The target is an IPExxxVDY family protein from Flavobacteriaceae.

Target sequence: MALHKIDFDEFLDDSFGLIAIHCSLEDYRLAYLINMELDLRLKRQDLDLDYKYNAASYSIYEWVCNKEYTTWNLISNVCKREGDMLYSTGSLFENPQQTTKTFHLIPDMPKVDYFLKITSDLYHKRERLYISQLQNIPQIIACYQVDIEKIKNIDHLIF

Starting minibinder: RRRSRSSRRSRRRVARIRALRPQARRIARRATTSREVRALIREYKREIDAILGGRSLDELSRAELFQVRQVLRPLKYLRRYLQKEERRAARRQ

Folding the sequences together gives this model.
Amino acid sequence: MALHKIDFDEFLDDSFGLIAIHCSLEDYRLAYLINMELDLRLKRQDLDLDYKYNAASYSIYEWVCNKEYTTWNLISNVCKREGDMLYSTGSLFENPQQTTKTFHLIPDMPKVDYFLKITSDLYHKRERLYISQLQNIPQIIACYQVDIEKIKNIDHLIF
Amino acid sequence: RRRSRSSRRSRRRVARIRALRPQARRIARRATTSREVRALIREYKREIDAILGGRSLDELSRAELFQVRQVLRPLKYLRRYLQKEERRAARRQ
């Protein structure tokens, strides 16, 4: 049988495109704007990453477009936790700021706020269109294609 | 504009595979170990192979392949997640 004779994990790892998004909006607001501008139906997922990943939570939105054989995911890269108050005993400057512990799903790209993952055979032909559409959203400061072969922790985006 | 018999059979297989996804997700939400999820993956693979009638991978339509991935990929993710959590728990002991 075909499914029993192949590397199951390799079979399920379809190629995908990845667009990095710099945007300070909350996840649900960005998802709404992307849905409107790109005509998508992204919905928040109850995947286990939201509550089981080292006290860090990274939201995942998903739309499975059966008609075009495309799966869309909007994924948070940043999780901020309230940190402990740190007091420096040797500092020349008063710096009583609360420390914020910031965690990244993809640590090599700490300035990226979100990734838009597009699993489709047609991504390469349409990537410029998707980037142009995202650029119509004023709240997106920057967006660009990411070469997934250069990401050391790409397995964090395979789900 | 008329759909062939081969196209109708493929669409029927696609619809049967697609229908497995909501069921698989509901059952997977109850799983608490990676072993349970591995068993689910084996069960749904067998069910999908039965729908596909022993066809080889290169005989699947694009639509069939897409639906197989939509059923099985979330289970693969859940198994992997639970394996990571189980390894973390073992290291703390």

Every structure and binding outcome described here was computed, not measured.

Against the target, R21Y+L65M+R88H made for an essentially unchanged binder in the prediction. The binder's Y21 replaced a salt bridge to the target's E62 with a hydrogen bond, and M65 rested on target F11 as the leucine had. H88 gave up only a glancing touch on target Y53. The starting design remained the running best.

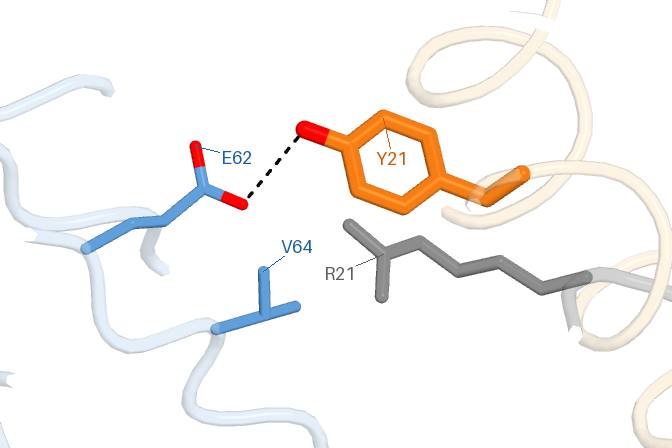
R21Y beside target E62 and V64, with the old side chain in gray, the new one in orange and target residues in blue. Only one of the repeated predictions is pictured each time, with dashes for its possible hydrogen bonds; a bond that most other predictions lack is treated as absent in the text.

Following R25K+L72A+Y81R, predicted binding was enhanced. The binder's K25 kept a hydrogen bond to target Q45 and added a salt bridge to E62. Where Y81 had only grazed target K52, R81 lay against Y51 and hydrogen-bonded to the backbone of D50. The smaller A72 kept target F8 but lost L12, and the binder shifted, trading contacts at target L3 and H4 for others at I6 and F8. The new polar links may have helped, though no change was isolated. This became the running best.

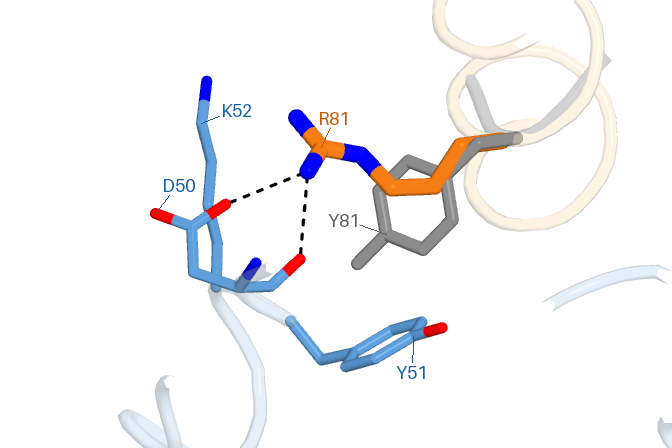
Y81R near target D50, Y51 and K52, with the old binder laid onto the new pose.

The R18A+R69K+K84E+E85L variant was predicted to bind far less avidly than the running best. The binder's K84 had formed a salt bridge with target D155 and a hydrogen bond with H156. E84 made neither, plausibly because a carboxylate is unwelcome beside an aspartate. L85 lost target Y53 and the binder moved, while K69 kept its bridge to target D14 and A18 had little to lose.

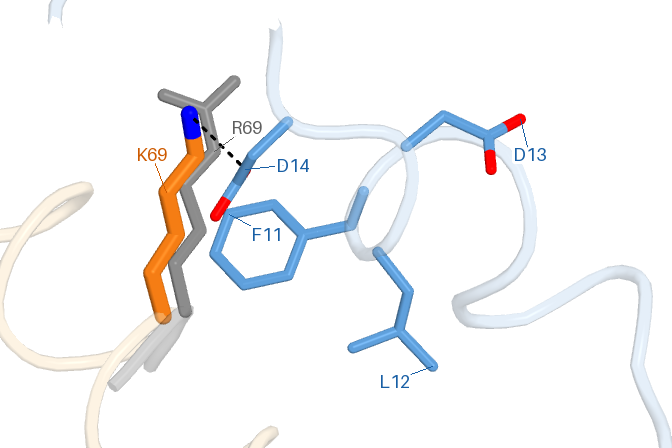
R69K with target F11, L12, D13 and D14.

Computationally, the binder carrying K45R+L52K+L82Y bound unfavorably compared with the running best. Its K45 had lain along target I6, D7 and F8, hydrogen-bonding to the I6 backbone, whereas R45 only bonded to the backbone of D7. K52 put a charge where leucine had covered target I6. In the shifted pose, Y82 reached target H4, I6 and F8, but apparently did not make up for the lost nonpolar packing.

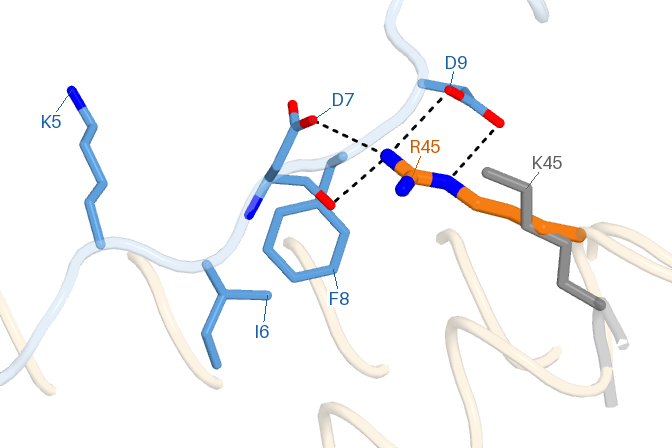
K45R along the target stretch from K5 to D9.

My guess from the prediction was that A63P+R69K left binding about unchanged. The binder's P63 sat on target Y69 just as alanine had. K69 preserved the positive charge facing target D14 while exchanging contact with L12 for F11. This suggested that R69K alone had not caused the earlier steep drop. Neither change was kept here.

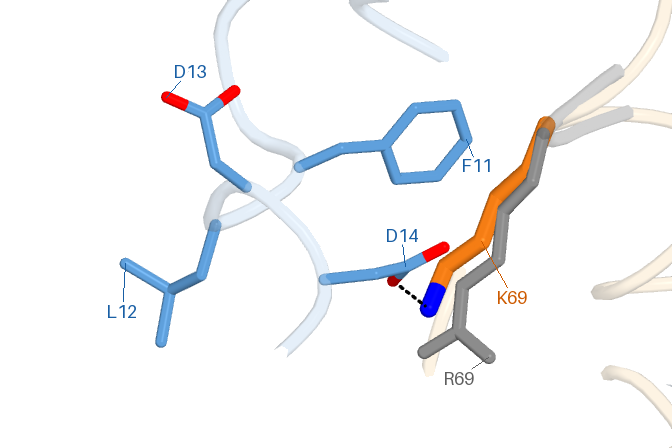
R69K beside the target segment from F11 to D14.

Against the target, R29H+R38A+Q70L+L82Y made for a better predicted binder. The binder's L70 gave up a hydrogen bond to target T71 but stayed on V64, a natural partner for a nonpolar side chain. H29 still leaned on target L47, and neither A38 nor Y82 made a lasting contact. Elsewhere, the binder's E85 settled against target K52. The contacts did not single out a cause, and all four changes went into the new running best.

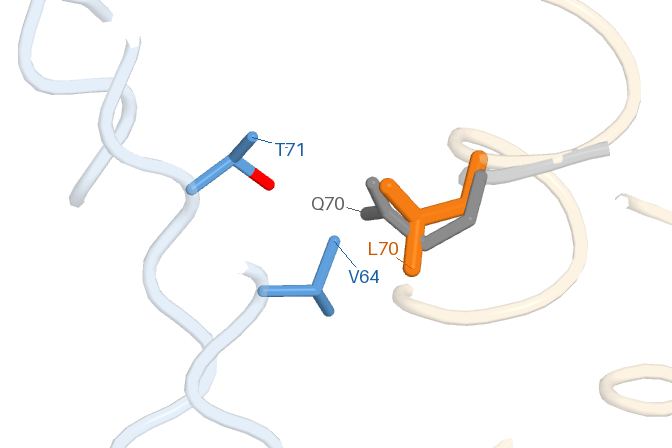
Q70L with target V64 and T71.

Following R18G+S56R+R73K, modelled binding was reduced. The binder's K73 kept the salt bridge to target D14 but lacked arginine's contact with F159. Nearby, the binder's Y77 lost target L49, Y51 and F159, so the shorter side chain may have unsettled this patch. R56 still touched target H4. G18 made no steady contact, although glycine can destabilize a helix.

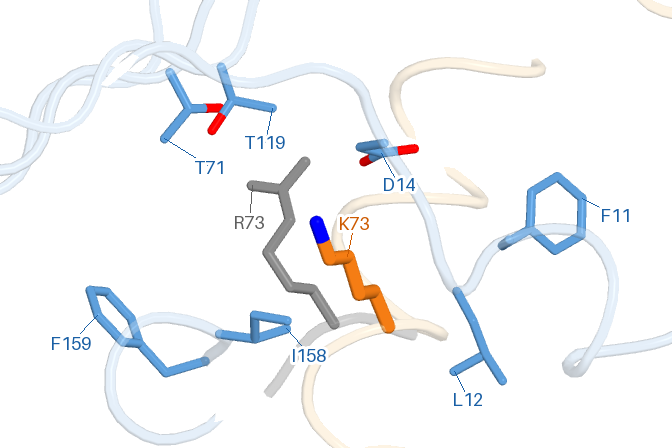
R73K among target residues including D14, I158 and F159.

The D49L+F66I+E85T variant was expected to bind far less avidly than the running best. It could not be placed reliably on the target, so only the old contacts offered clues. The binder's F66 had spanned target V64, N66, Y69 and T70, while D49 and E85 had hydrogen-bonded to the backbones of target I6 and K52. A branched isoleucine may cover that surface poorly compared with a flat ring, but any of the changes could have contributed.

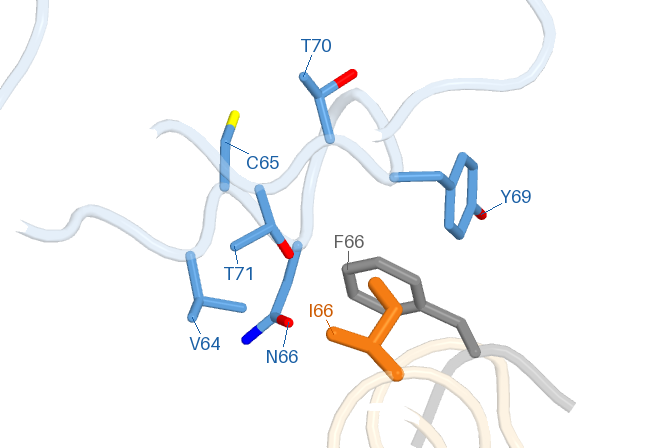
F66I with target V64, N66, Y69, T70 and their neighbors.

Computationally, the binder carrying V14A+H29K+A63P bound comparably to the running best. Its K29 rested on target L47 as histidine had, P63 stayed on target Y69, and position 14 had no stable contact either way. The binder's K84 lost its hydrogen bond to target H156 at no evident cost. The running best stayed as it was.

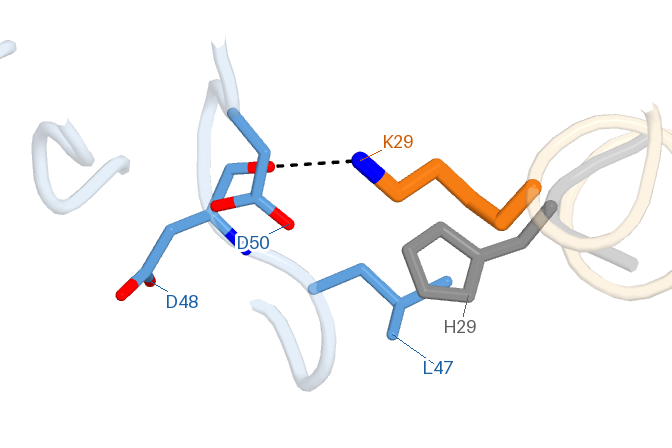
H29K near target L47, D48 and D50.

My reading of the prediction was that H29R+K45Y+R69K+R79K weakened binding. The binder's Y45 kept target F8 but lost both the packing and the backbone hydrogen bond at I6. Here K69 did not bridge to target D14, nor K79 to D9, while R29 stayed on target L47. A looser grip on the target's acidic, partly hydrophobic N-terminal stretch was a plausible explanation.

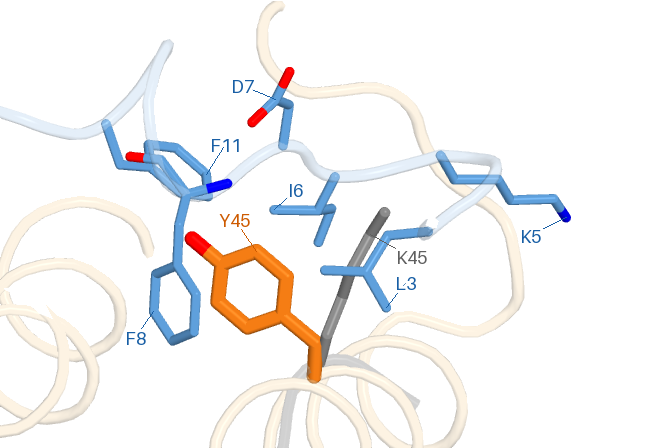
K45Y with target residues including I6, D7 and F8.

Against the target, R62F+Q67N+E85N made for a worse binder in the model. The binder's F62 stayed on target Y69. However, N67 lost the hydrogen bond to target N66, and N85 lost the one to the backbone of target K52. Asparagine is one carbon shorter than glutamine or glutamate, so it may have lacked the reach. The binder's I41 also came away from target F8.

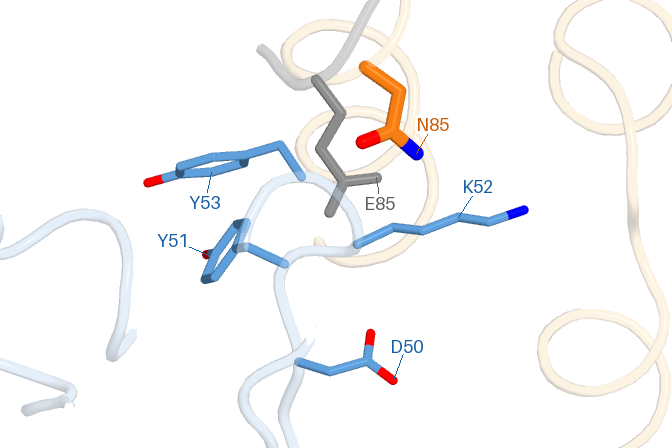
E85N beside target D50, Y51, K52 and Y53.

Following H29R+K76R, computed binding was reduced. The binder's K76 had lain against target F8 and hydrogen-bonded to its backbone. R76 instead touched target L12 and formed a salt bridge with D9, while R29 kept target L47 and added a bridge to D46. Extra charge pairs were therefore no guarantee of improvement. Lysine's fit at F8 may have been worth more, though the two changes were not separated.

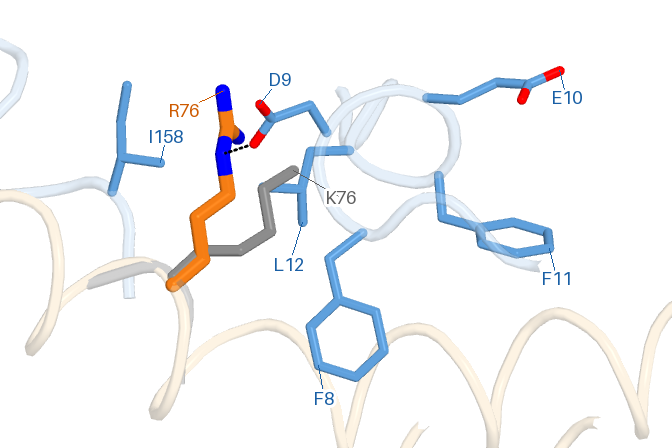
K76R with target residues including F8, D9 and L12.

The K25E+K45Y+R69K+K84E variant was predicted to bind much less avidly than the running best. The binder's E25 lost target Q45 and E62, and E84 lost target D155 and H156. Both changes put a negative charge where lysine had paired with an acid, making repulsion a likely contributor. Y45 again let go of target I6 and the pose shifted, although K69 held its bridge to target D14.

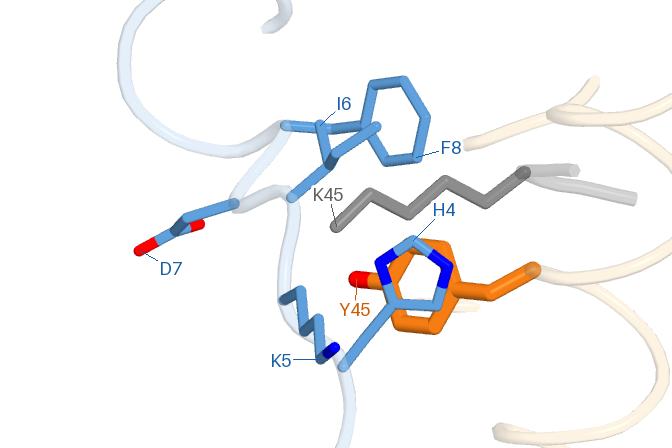
K45Y along the target stretch from H4 to F8.

Computationally, the binder carrying R21T+L57M+R62L+A63I bound very unfavorably compared with the running best. Its T21 lost target E62, which both arginine and tyrosine had been long enough to reach. M57 added contact with target F11, L62 added target L122, and I63 stayed on target Y69. Meanwhile, the binder's R69 and R73 lost their bridges to target D14, and Y77 its hydrogen bond to target Y51. The added nonpolar contact seemingly could not repay these polar losses.

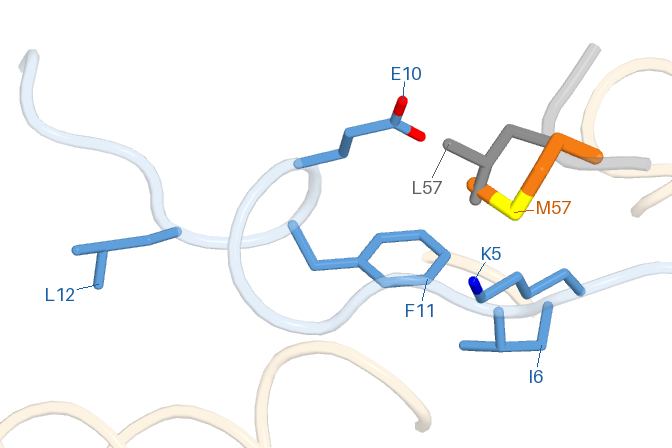
L57M near target K5, I6, E10, F11 and L12.

My guess, going by the model, was that F66I+Y77K weakened binding greatly. No trustworthy arrangement of the complex emerged. Besides removing the binder's F66 ring, this variant removed Y77, which had nestled against target L49, I158 and F159 and hydrogen-bonded to Y51. Lysine would seem a poor match for that mostly nonpolar patch. Both variants containing F66I had now failed to find a reliable pose, which cast suspicion on that change without isolating it.

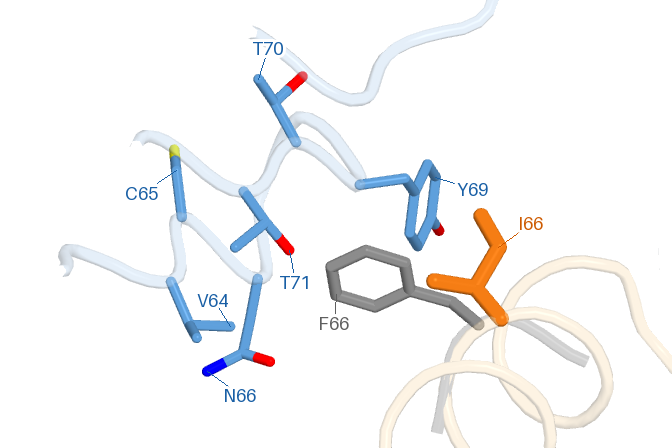
F66I near target V64, N66, Y69 and T70, with the variant laid onto the earlier design's pose.

Against the target, S6P+R69K made for a better predicted binder. The binder's K69 kept the bridge to target D14 and moved from L12 to F11, which the binder's A72 now touched as well. Position 6 had no steady contact before or after, and the binder's K45 and E85 lost their hydrogen bonds to the target backbone. Similar F11 contacts had brought no gain in A63P+R69K, so the contacts did not fully explain this result. Both changes entered the running best.

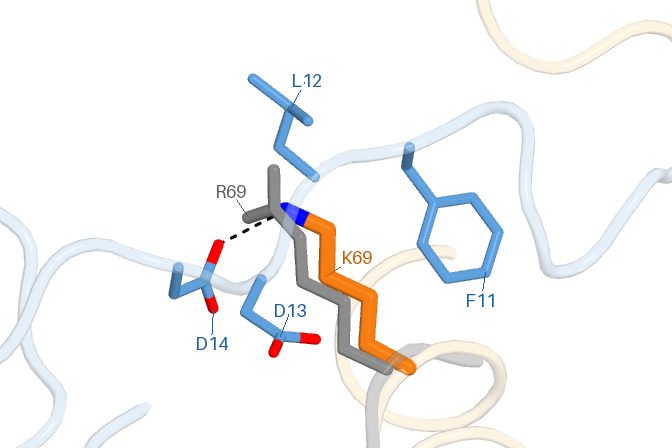
R69K next to target F11, L12, D13 and D14.

Following R79K+R88A, predicted binding was essentially unaltered. The binder's K79 lost the salt bridge to target D9, and A88 no longer reached target Y53. Those contacts appeared dispensable, but the variant offered no gain and was not kept.

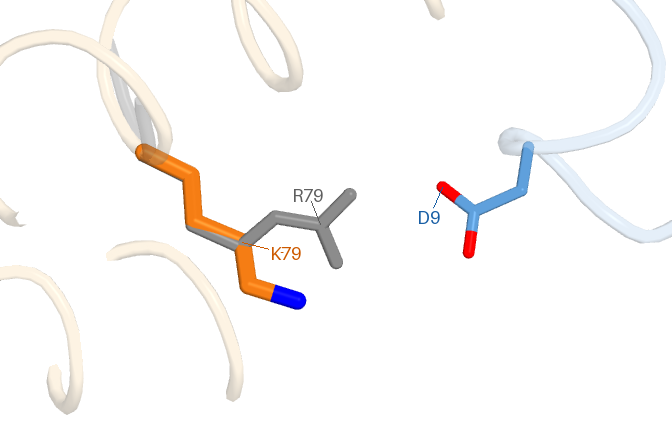
R79K beside target D9.

The best design overall carried S6P+R25K+R29H+R38A+R69K+Q70L+L72A+Y81R+L82Y. It was predicted to bind far better than the start, with a confidently modelled interface.

Final sequence: RRRSRPSRRSRRRVARIRALRPQAKRIAHRATTSREVAALIREYKREIDAILGGRSLDELSRAELFQVKLVARPLKYLRRRYQKEERRAARRQ

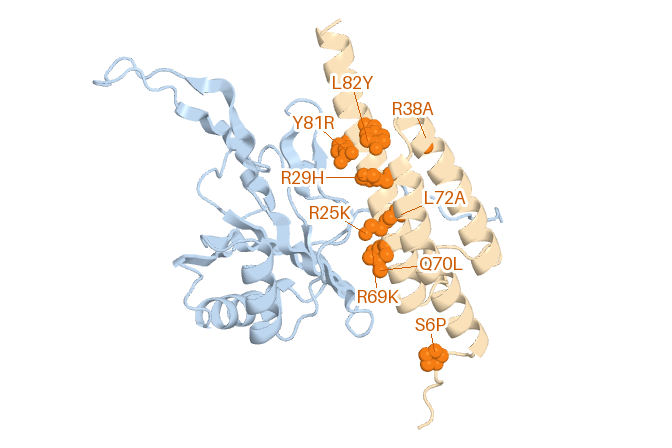
The final complex, with the target in pale blue, the binder in pale orange and side chains that differ from the start as orange spheres.

The predictions favored a binder with aromatic side chains on its third helix: F66 across target V64, N66, Y69 and T70, and Y77 against target L49, Y51, I158 and F159. Nonpolar side chains at binder positions 41, 48, 52, 57, 68 and 72 covered target I6, F8 and F11, joined by lysines at 45 and 76, while L70 lay on target V64.

Around that packing, the favored designs met the target's acids with positive charge: binder R21 and K25 at E62, lysine or arginine at 69 facing D14, and K84 at D155. Long side chains also linked binder Q67 to target N66, R73 to target F159, and R81 to the target's D50 backbone. Binder positions 63, 79 and 88 tolerated some variation.

Because changes always came in groups, the warnings are inferences. The predictions disfavored variants that put acids at binder positions 25 or 84, removed the rings at 66 and 77, placed a charge at 52, shortened 21, 67 or 73 out of reach of a partner, or replaced the lysines at 45 and 76 with bulkier residues.